# Substitutions in a minibinder against a flavin reductase

The target was a flavin reductase from an Acidimicrobiia bacterium, possibly one domain of the full protein. The site consisted of strands bearing hydrophobic residues and serines, together with neighboring loops, including one near the C terminus.

The binder was a 90-residue helical protein that met this surface mainly through helix 2, supported by helices 1 and 4. All structures and binding effects described here were computed, and none was measured experimentally.

Target sequence: MTVVTSAHGGEASGMTVSAFSSVSMDPPLVLVCLTRGKPTTDLIEGSRRFVVNILAADQQTVSDQFAYLDAEERLFSVAYEQDDTGLPVLDGAVAHLVCRVQRTEEAGDHLIFIGEVESGDVSDGDPLLYYRGAYLG

Starting binder: NRFFAALREFVALGADPIEQVLYLLFFLEFFRFRDRLDEDGVSDEEFERSARAEARRHAFIAIGPDDEEGRRRFVDGMMRVARLLREMNR

A model of the two together, with the target as the first chain:
């Protein structure tokens, strides 16, 4: 399970995303698909930057909060740090990638953001997995 | 936990932290594919064939056409994790 976070114009938020892919290893590229008109989607469009936070097995509550809370409440529900440009990086995530939007594509009611990875980190933790209607772990 | 230990070994095939996260993303993509395969009660033989074919496709993207040994290590690592996941959910 992942949470995509962004910040723009003094505002920050995120949303739980399952529509993501690795695209390239050299250069390192990923994509994420987000619904048009959502607050987080608008933040990414404005800043051209986002973070992919891969949640840890003990972060089921974070996954649910970033799916169901109102966008303005989400970052109050979790500990996070900010990078030099104000991008939220969620504490406790097993991994994250800091990305700059290389290209945006319209796809029906979604936008596809292709991001070039600028930095990343991974820990020894176990990722949060959702399988057959239940979280594993 | 043998599953998570194997997943960490697969991720460690990445040469640096960015590559390691990309390996983790490749597993998460494969995990979603396998979830769909289990809906119909797939046999062990069918699982092995289908999962290995999918792992080979991901290895081509991750490693590229010019490193056959690297692709083999990728596929073997992915299949080890996939088999352990299947055992967990029986």
């Amino acid at each position: 399970m992942t949470v995509v976070t962004s910040a723009h114009g003094g505002e920050a938020s995120g949303m739980t995303v399952s529509a993501f892919s690795s695209v390239s290893m050299d250069p390192p590229l990923v994509l994420v698909c987000l619904t048009r008109g959502k607050p987080t989607t608008d933040l990414i469009e404005g800043s051209r930057r986002f973070v992919v936070n891969i949640l840890a097995a003990d972060q089921q509550t974070v996954s649910d909060q970033f799916a169901y809370l109102d966008a303005e409440e989400r970052l109050f529900s979790v500990a996070y740090e900010q990078d030099d440009t104000g991008l939220p990086v969620l504490d406790g995530a097993v991994a994250h990638l800091v990305c700059r939007v290389q290209r945006t594509e319209e796809a029906g009611d979604h936008l596809i953001f292709i991001g070039e990875v600028e930095s990343g980190d991974v820990s020894d933790g176990d990722p949060l997995l959702y399988y057959r209607g239940a979280y594993l772990g | 936990n043998r599953f998570f230990a194997a997943l960490r070994e697969f991720v460690a095939l990445g040469a640096d932290p960015i590559e390691q996260v990309l390996y983790l993303l490749f597993f998460l993509e494969f995990f979603r594919f396998r979830d769909r395969l289990d809906e119909d009660g797939v046999s062990d033989e069918e699982f092995e064939r289908s999962a290995r074919a999918e792992a080979r496709r991901h290895a081509f993207i991750a490693i590229g056409p010019d490193d056959e040994e690297g692709r083999r290590r990728f596929v073997d690592g992915m299949m080890r994790v996939a088999r352990l996941l299947r055992e967990m959910n029986r």

Each mutant was built on, and compared with, the best design so far, called the incumbent.

## D35E

Binder Asp35, on helix 2, rested against target Tyr131. Per the model, D35E probably did not alter affinity. The longer glutamate kept that contact and hydrogen-bonded to the backbone of target Arg132, a gain perhaps offset by its greater flexibility. The starting design remained the incumbent.

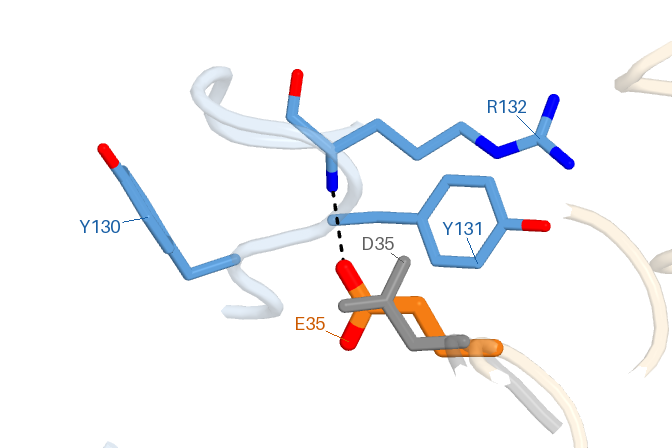
D35E beside target Tyr131 and Arg132, with the old side chain gray, the new one orange and target residues blue. Dashes in these pictures mark polar contacts in a single prediction; the text counts only contacts that most of the models share.

## L25V

Binder Leu25, on helix 2, touched target strand residues Phe20 and Ile54. The predicted call for L25V was no effect on binding. Valine kept target Phe20 and traded Ile54 for Ser22, while other contacts came and went. A smaller hydrophobic residue seemed adequate, but it was not adopted.

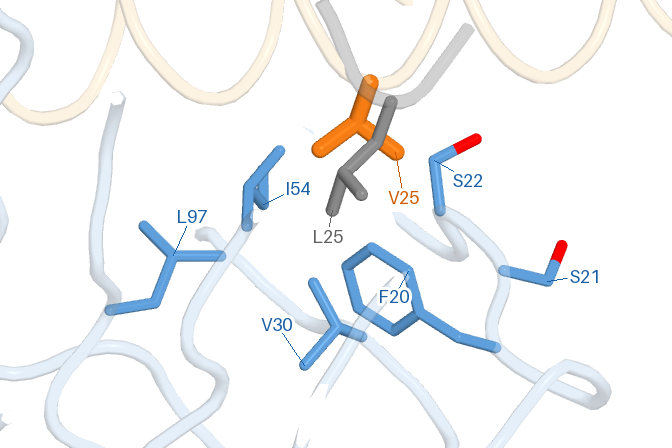
L25V among target Phe20, Ser22 and Ile54.

## L25F

Phenylalanine next replaced the same leucine beside target Phe20 and Ile54. In the calculation, L25F appeared neutral. The ring kept both partners and also reached target Ser21, Ser22, Val30, Val52 and Leu97. Touching more of the surface was evidently not enough to displace the incumbent.

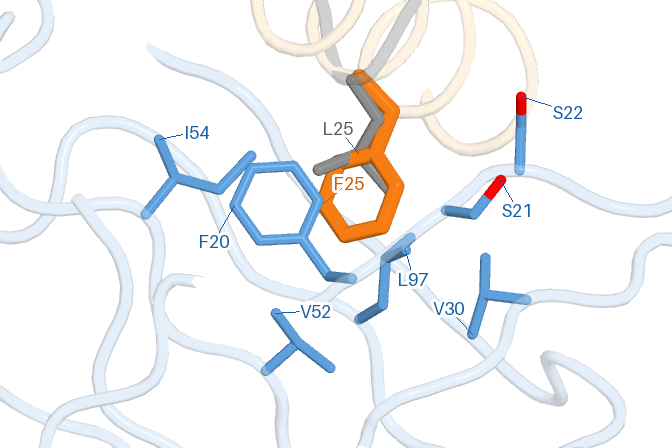
L25F among target Phe20, Val30, Val52, Ile54 and Leu97.

## L28Q

Binder Leu28, a turn further along helix 2, lay against target Phe20. As modelled, L28Q looked like neither a better nor a worse binder than the incumbent. Glutamine kept the contact and hydrogen-bonded to the backbone of target Met1, which may only have repaid the cost of taking an amide out of water.

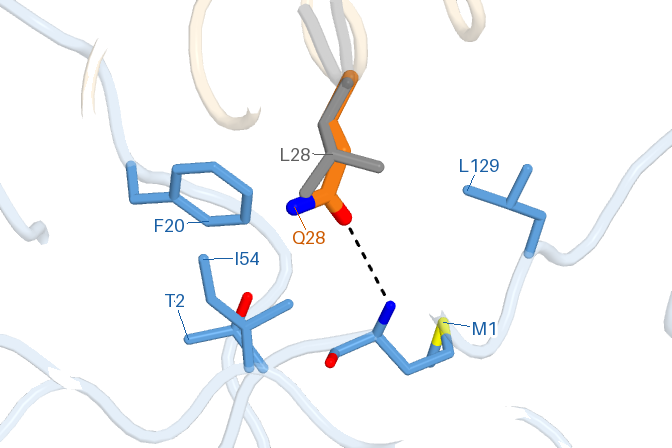
L28Q near target Met1 and Phe20.

## L25M/N89M

Binder Leu25 touched target Phe20 and Ile54, while binder Asn89, on helix 4, touched target Tyr131. The L25M/N89M mutant showed better predicted binding and became the incumbent. Binder Met25 lay against target Phe20 and Val30, and binder Met89 against target Tyr131 and Leu136. Flexible nonpolar chains plausibly suited both hydrophobic patches, though neither substitution could be credited alone.

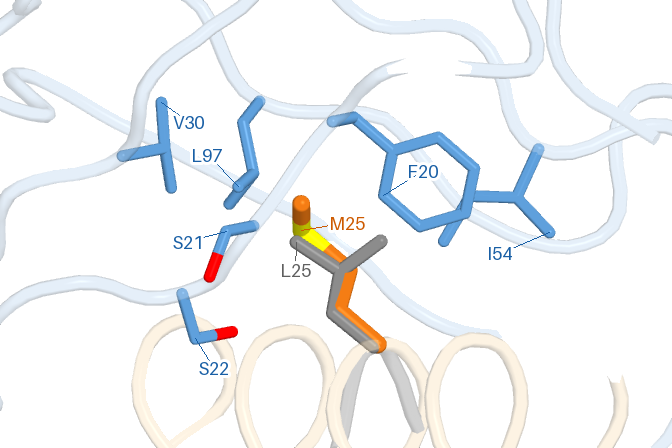
L25M among target Phe20, Val30 and Ile54.

## L24F/E29Q

On helix 2, binder Leu24 contacted target Ile54 and Pro127. Binder Glu29 touched target Phe20 and hydrogen-bonded to target Ser21 and the Ser22 backbone. For L24F/E29Q, computed binding was lower. Phenylalanine added target Val94 and Ala95, while glutamine kept the hydrogen bonds but left target Phe20. Either crowding by the ring or loss of the charge could have been responsible.

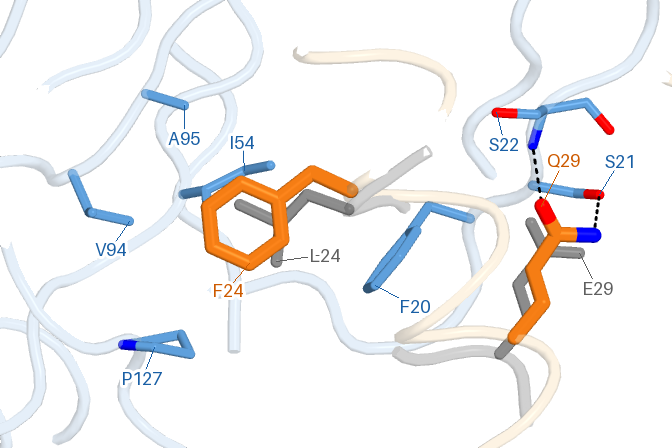
L24F/E29Q with target Ser21, Ser22, Ile54, Val94, Ala95 and Pro127.

## Y23D/F26S

Binder Tyr23 and Phe26, both on helix 2, leaned on target Met25 and Ser22, respectively. Per the model, Y23D/F26S probably lowered affinity. Aspartate hardly reached target Met25, and serine formed a hydrogen bond with target Ser22. That bond apparently could not make up for the lost aromatic packing, although the substitutions were not tested separately.

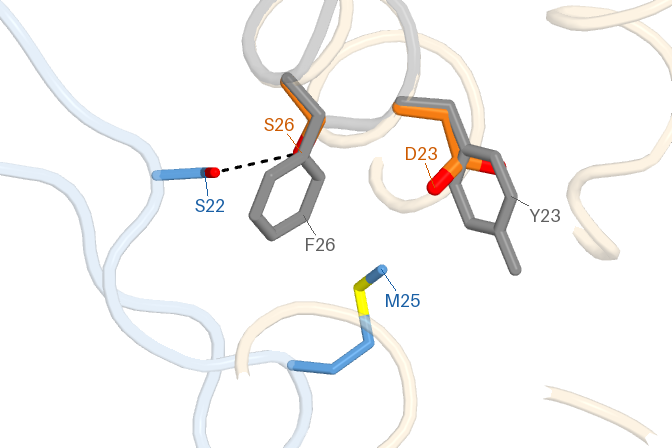
Y23D/F26S beside target Ser22 and Met25.

## I18F

Binder Ile18, early in helix 2, sat among target Pro28, Val117 and Ser119. The prediction for I18F was reduced binding. The ring lost target Ser119, and hydrogen bonds from binder Arg8 to target Asp124 and from binder Asp38 to target Arg132 also disappeared. The bulkier residue may have shifted how the binder sat.

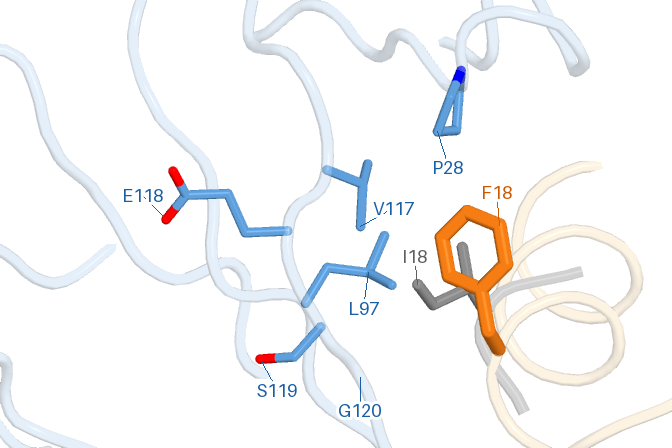
I18F among target Pro28, Val117 and Ser119.

## F3W

Binder Phe3, on helix 1, touched Leu129 in the target's C-terminal loop. Computationally, F3W appeared neutral. Tryptophan met the same leucine and found no new partner, while binder Phe27 and Phe31 each lost some contact with that loop. The larger ring seemed to offer nothing useful.

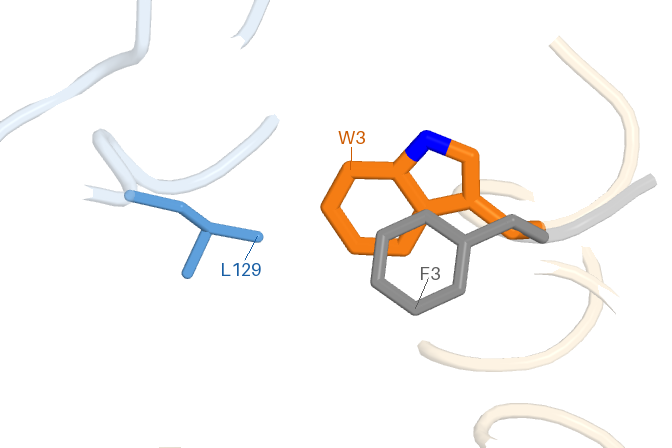
F3W against target Leu129.

## V21I/M25L

Binder Val21, on helix 2, contacted target Ala95, Leu97, Asp121 and Val122, and binder Met25 contacted target Phe20 and Val30. In the model, V21I/M25L looked like a worse binder than the incumbent. Isoleucine added target Gly120, and the restored leucine moved from target Val30 back to Ile54. Overfilling at position 21, removal of the methionine, or both could have explained the decline.

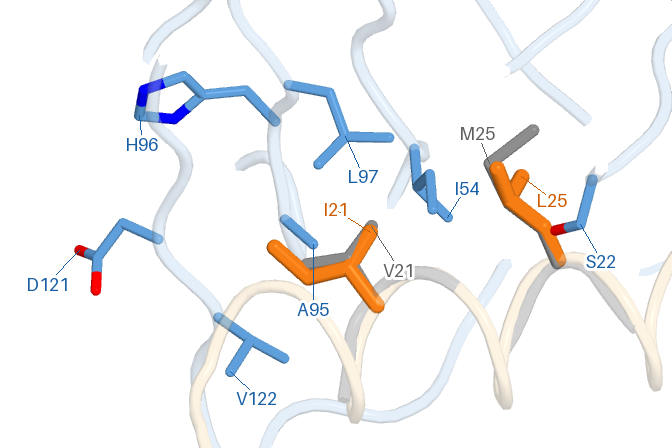
V21I/M25L with target Ile54, Ala95, Leu97 and Val122.

## L7K

Binder Leu7, on helix 1, rested on target Pro127. The L7K mutant showed far poorer predicted binding. Lysine left the proline and hydrogen-bonded to the backbone of target Gly125, and neighboring binder Arg8 lost its bond to the backbone of target Asp124. Nonpolar cover over the proline probably helped seat helix 1, a job poorly suited to a charged residue.

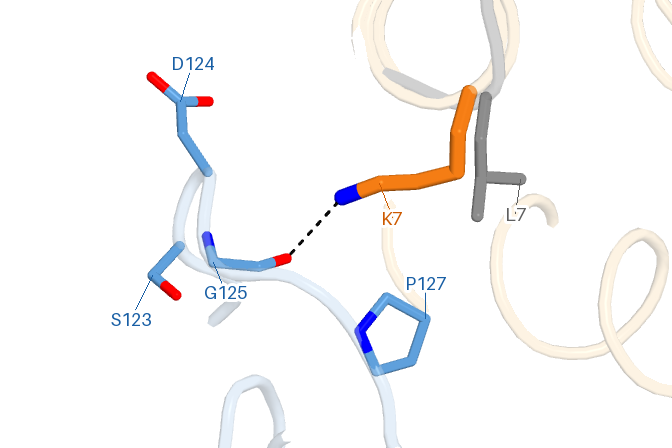
L7K near target Asp124, Gly125 and Pro127.

## E19A/F26L

On helix 2, binder Glu19 touched target Met25, and binder Phe26 touched target Ser22. For E19A/F26L, modelled binding held steady. Alanine only grazed the methionine, while leucine maintained contact with the serine. Neither the glutamate nor an aromatic ring at position 26 seemed essential.

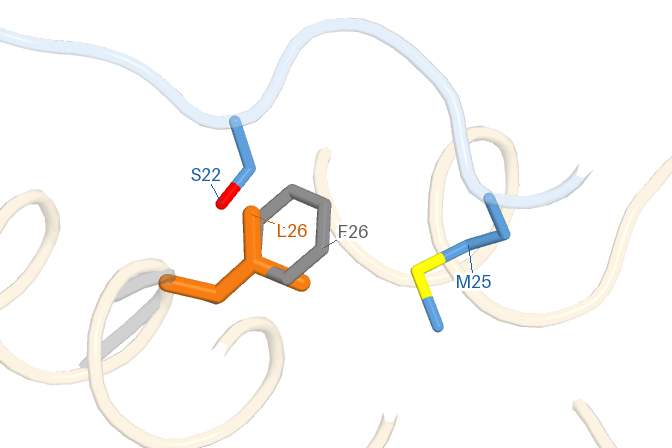
F26L beside target Ser22 and Met25.

## F26Y

Binder Phe26, still against target Ser22, was changed to tyrosine. Per the model, F26Y probably left affinity unaltered. The new ring contacted target Met25 as well as Ser22. Together with the leucine result, this suggested that several sizeable side chains could serve here.

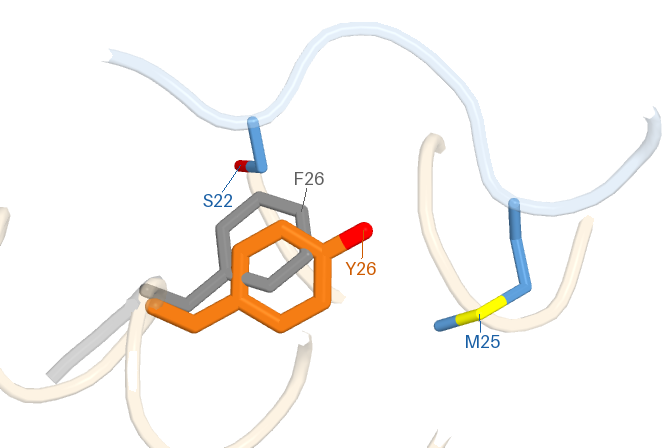
F26Y beside target Ser22 and Met25.

## F31L

Binder Phe31, on helix 2, touched target loop residues Leu129, Tyr130, Tyr131 and Leu136. The predicted call for F31L was enhanced binding, and it joined L25M/N89M in the incumbent. Leucine kept only target Leu129 and Tyr131, but these now also met binder Phe4 and Leu85, respectively. The smaller side chain may have let helices 1 and 4 settle against the loop.

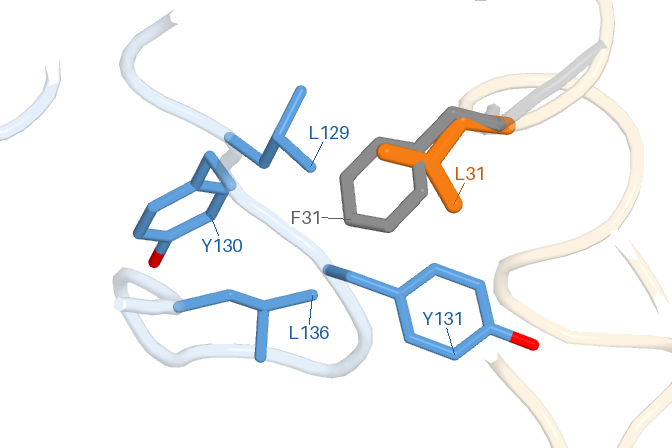
F31L among target Leu129, Tyr130, Tyr131 and Leu136.

## L28I/D38W

Binder Leu28 lay against target Phe20 and Ile54. Binder Asp38, late in helix 2, hydrogen-bonded to target Tyr131 and made a backbone hydrogen bond with target Arg132. In the calculation, L28I/D38W appeared to compromise binding. Isoleucine traded target Ile54 for Leu129, and tryptophan lay on target Tyr131 without either bond. The lost bonds or the branching of isoleucine near the helix backbone could have been the cause.

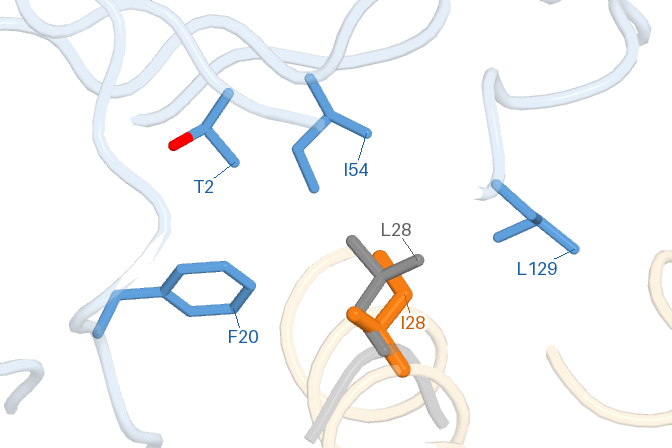
L28I among target Phe20, Ile54 and Leu129.

## R34L

Binder Arg34, on helix 2, made only glancing contact with target Tyr131. As modelled, R34L looked like a better binder than the incumbent and was carried forward. Leucine packed against that tyrosine and made a backbone hydrogen bond with it. Elsewhere, binder Phe3 replaced binder Met89 against target Leu136. A compact nonpolar residue probably suited the aromatic ring better than a long charged one.

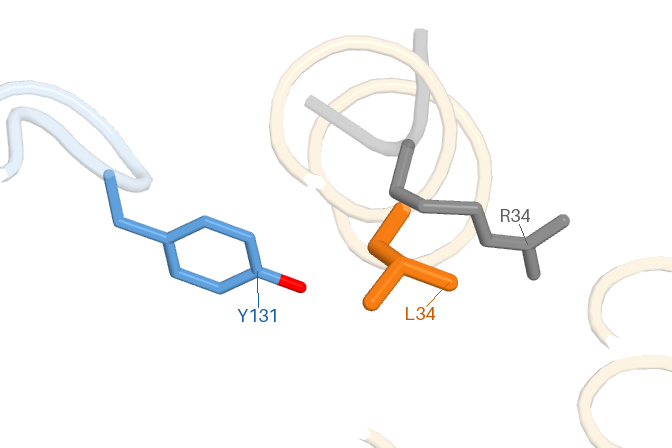
R34L against target Tyr131.

## F26Y/D35P

Binder Phe26 now touched target Ser22 and Met25, while binder Asp35 touched target Tyr131 and hydrogen-bonded to the backbone of target Arg132. The F26Y/D35P mutant showed much poorer computed binding. Tyrosine kept the ring's contacts, but proline scarcely reached either of the aspartate's partners, and binder Leu34 lost its backbone hydrogen bond. Because F26Y alone had been neutral in an earlier incumbent, suspicion fell on proline, which lacks a backbone amide hydrogen and tends to distort helices.

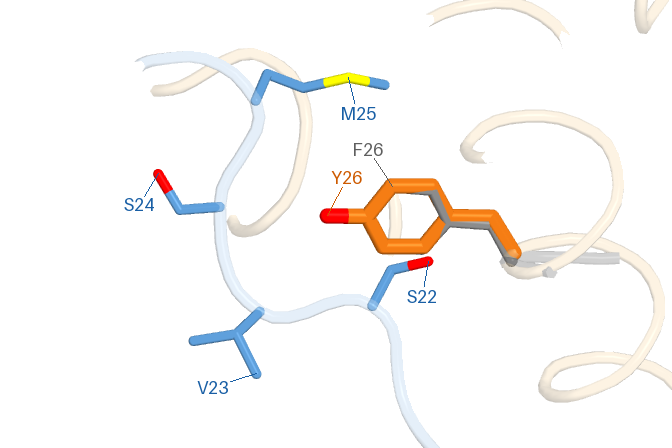
F26Y near target Ser22, Val23, Ser24 and Met25.

## D35E revisited

Binder Asp35, against target Tyr131 and bonded to the backbone of target Arg132, was again lengthened to glutamate. For D35E, predicted binding was steady. Glutamate kept both interactions and also packed against the arginine, which gained a salt bridge with binder Asp38. However, binder Leu34 and Asp38 stopped packing against target Tyr131, possibly cancelling the gains.

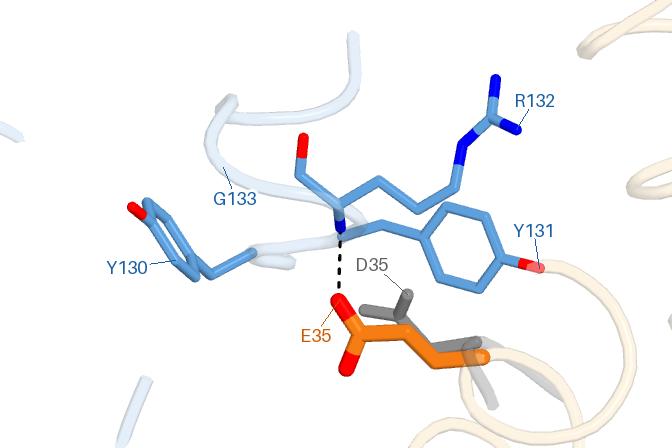
D35E beside target Tyr131, Arg132 and Gly133.

## M25K

Binder Met25 lay against target Phe20 and Val30. Per the model, M25K probably lowered affinity. Lysine touched target Phe20 and Ser21 and hydrogen-bonded to the Phe20 backbone, but left target Val30. Binder Leu22 also lost its backbone hydrogen bond with target Ser22. A charge was likely costly in a patch that had accepted several nonpolar residues.

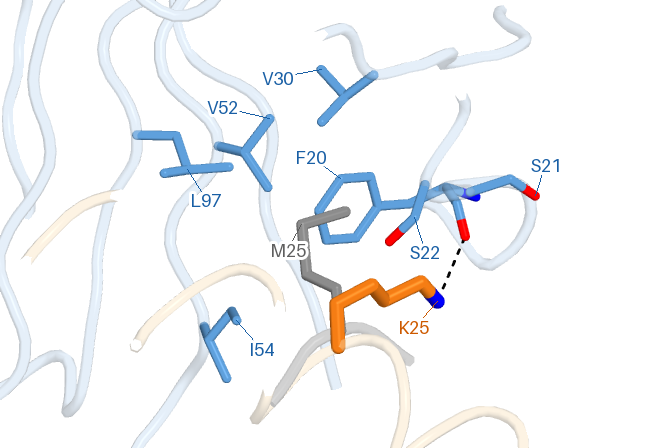
M25K among target Phe20, Ser21, Ser22 and Val30.

## The design carrying L25M/F31L/R34L/N89M

The overall best design carried L25M/F31L/R34L/N89M. It was predicted to bind far better than the starting design, and its interface was modelled with confidence.

Final binder: NRFFAALREFVALGADPIEQVLYLMFFLEFLRFLDRLDEDGVSDEEFERSARAEARRHAFIAIGPDDEEGRRRFVDGMMRVARLLREMMR

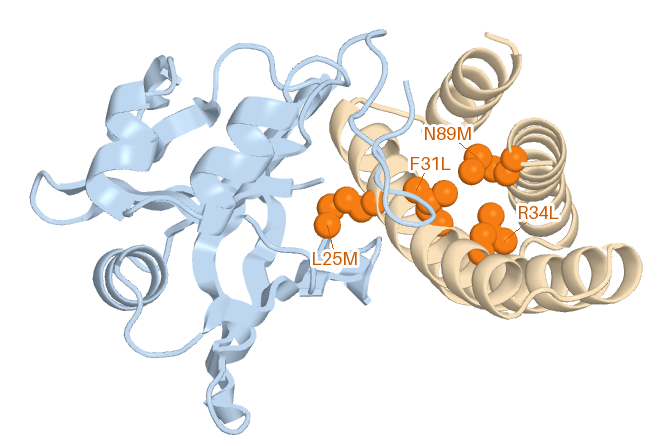
The whole final complex, with the target pale blue, the binder pale orange and the side chains of L25M/F31L/R34L/N89M as orange spheres.

## What this target wanted from a binder

Over the target's strands, the predictions favored nonpolar side chains on helix 2. Binder Ile18 and Val21 covered the region of target Ala95, Leu97 and Val117, while binder Leu24, Met25 and Leu28 covered target Phe20, Val30 and Ile54. Methionine at binder position 25 helped in combination with Met89, and position 28 also tolerated glutamine. Alongside, binder Glu29 and Arg32 supplied hydrogen bonds to the target stretch from Ser18 to Ser22, and binder position 26 accepted phenylalanine, tyrosine or leucine.

At the target's C-terminal loop, the predictions favored leucine at binder position 7 against target Pro127, and at positions 31 and 34 around target Tyr131. The latter two were the only gains traced to single substitutions. Binder Asp35 and Asp38 added hydrogen bonds there, with glutamate serving equally well at 35.

The predictions disfavored lysine at binder positions 7 and 25 and phenylalanine at 18. Paired substitutions also cautioned against proline at 35, small polar residues at 23 and 26 together, and the combinations L24F/E29Q, V21I/M25L and L28I/D38W. Larger rings and extra hydrogen bonds did not reliably improve predicted binding, which seemed to depend more on well-fitted, medium-sized nonpolar side chains along an intact helix.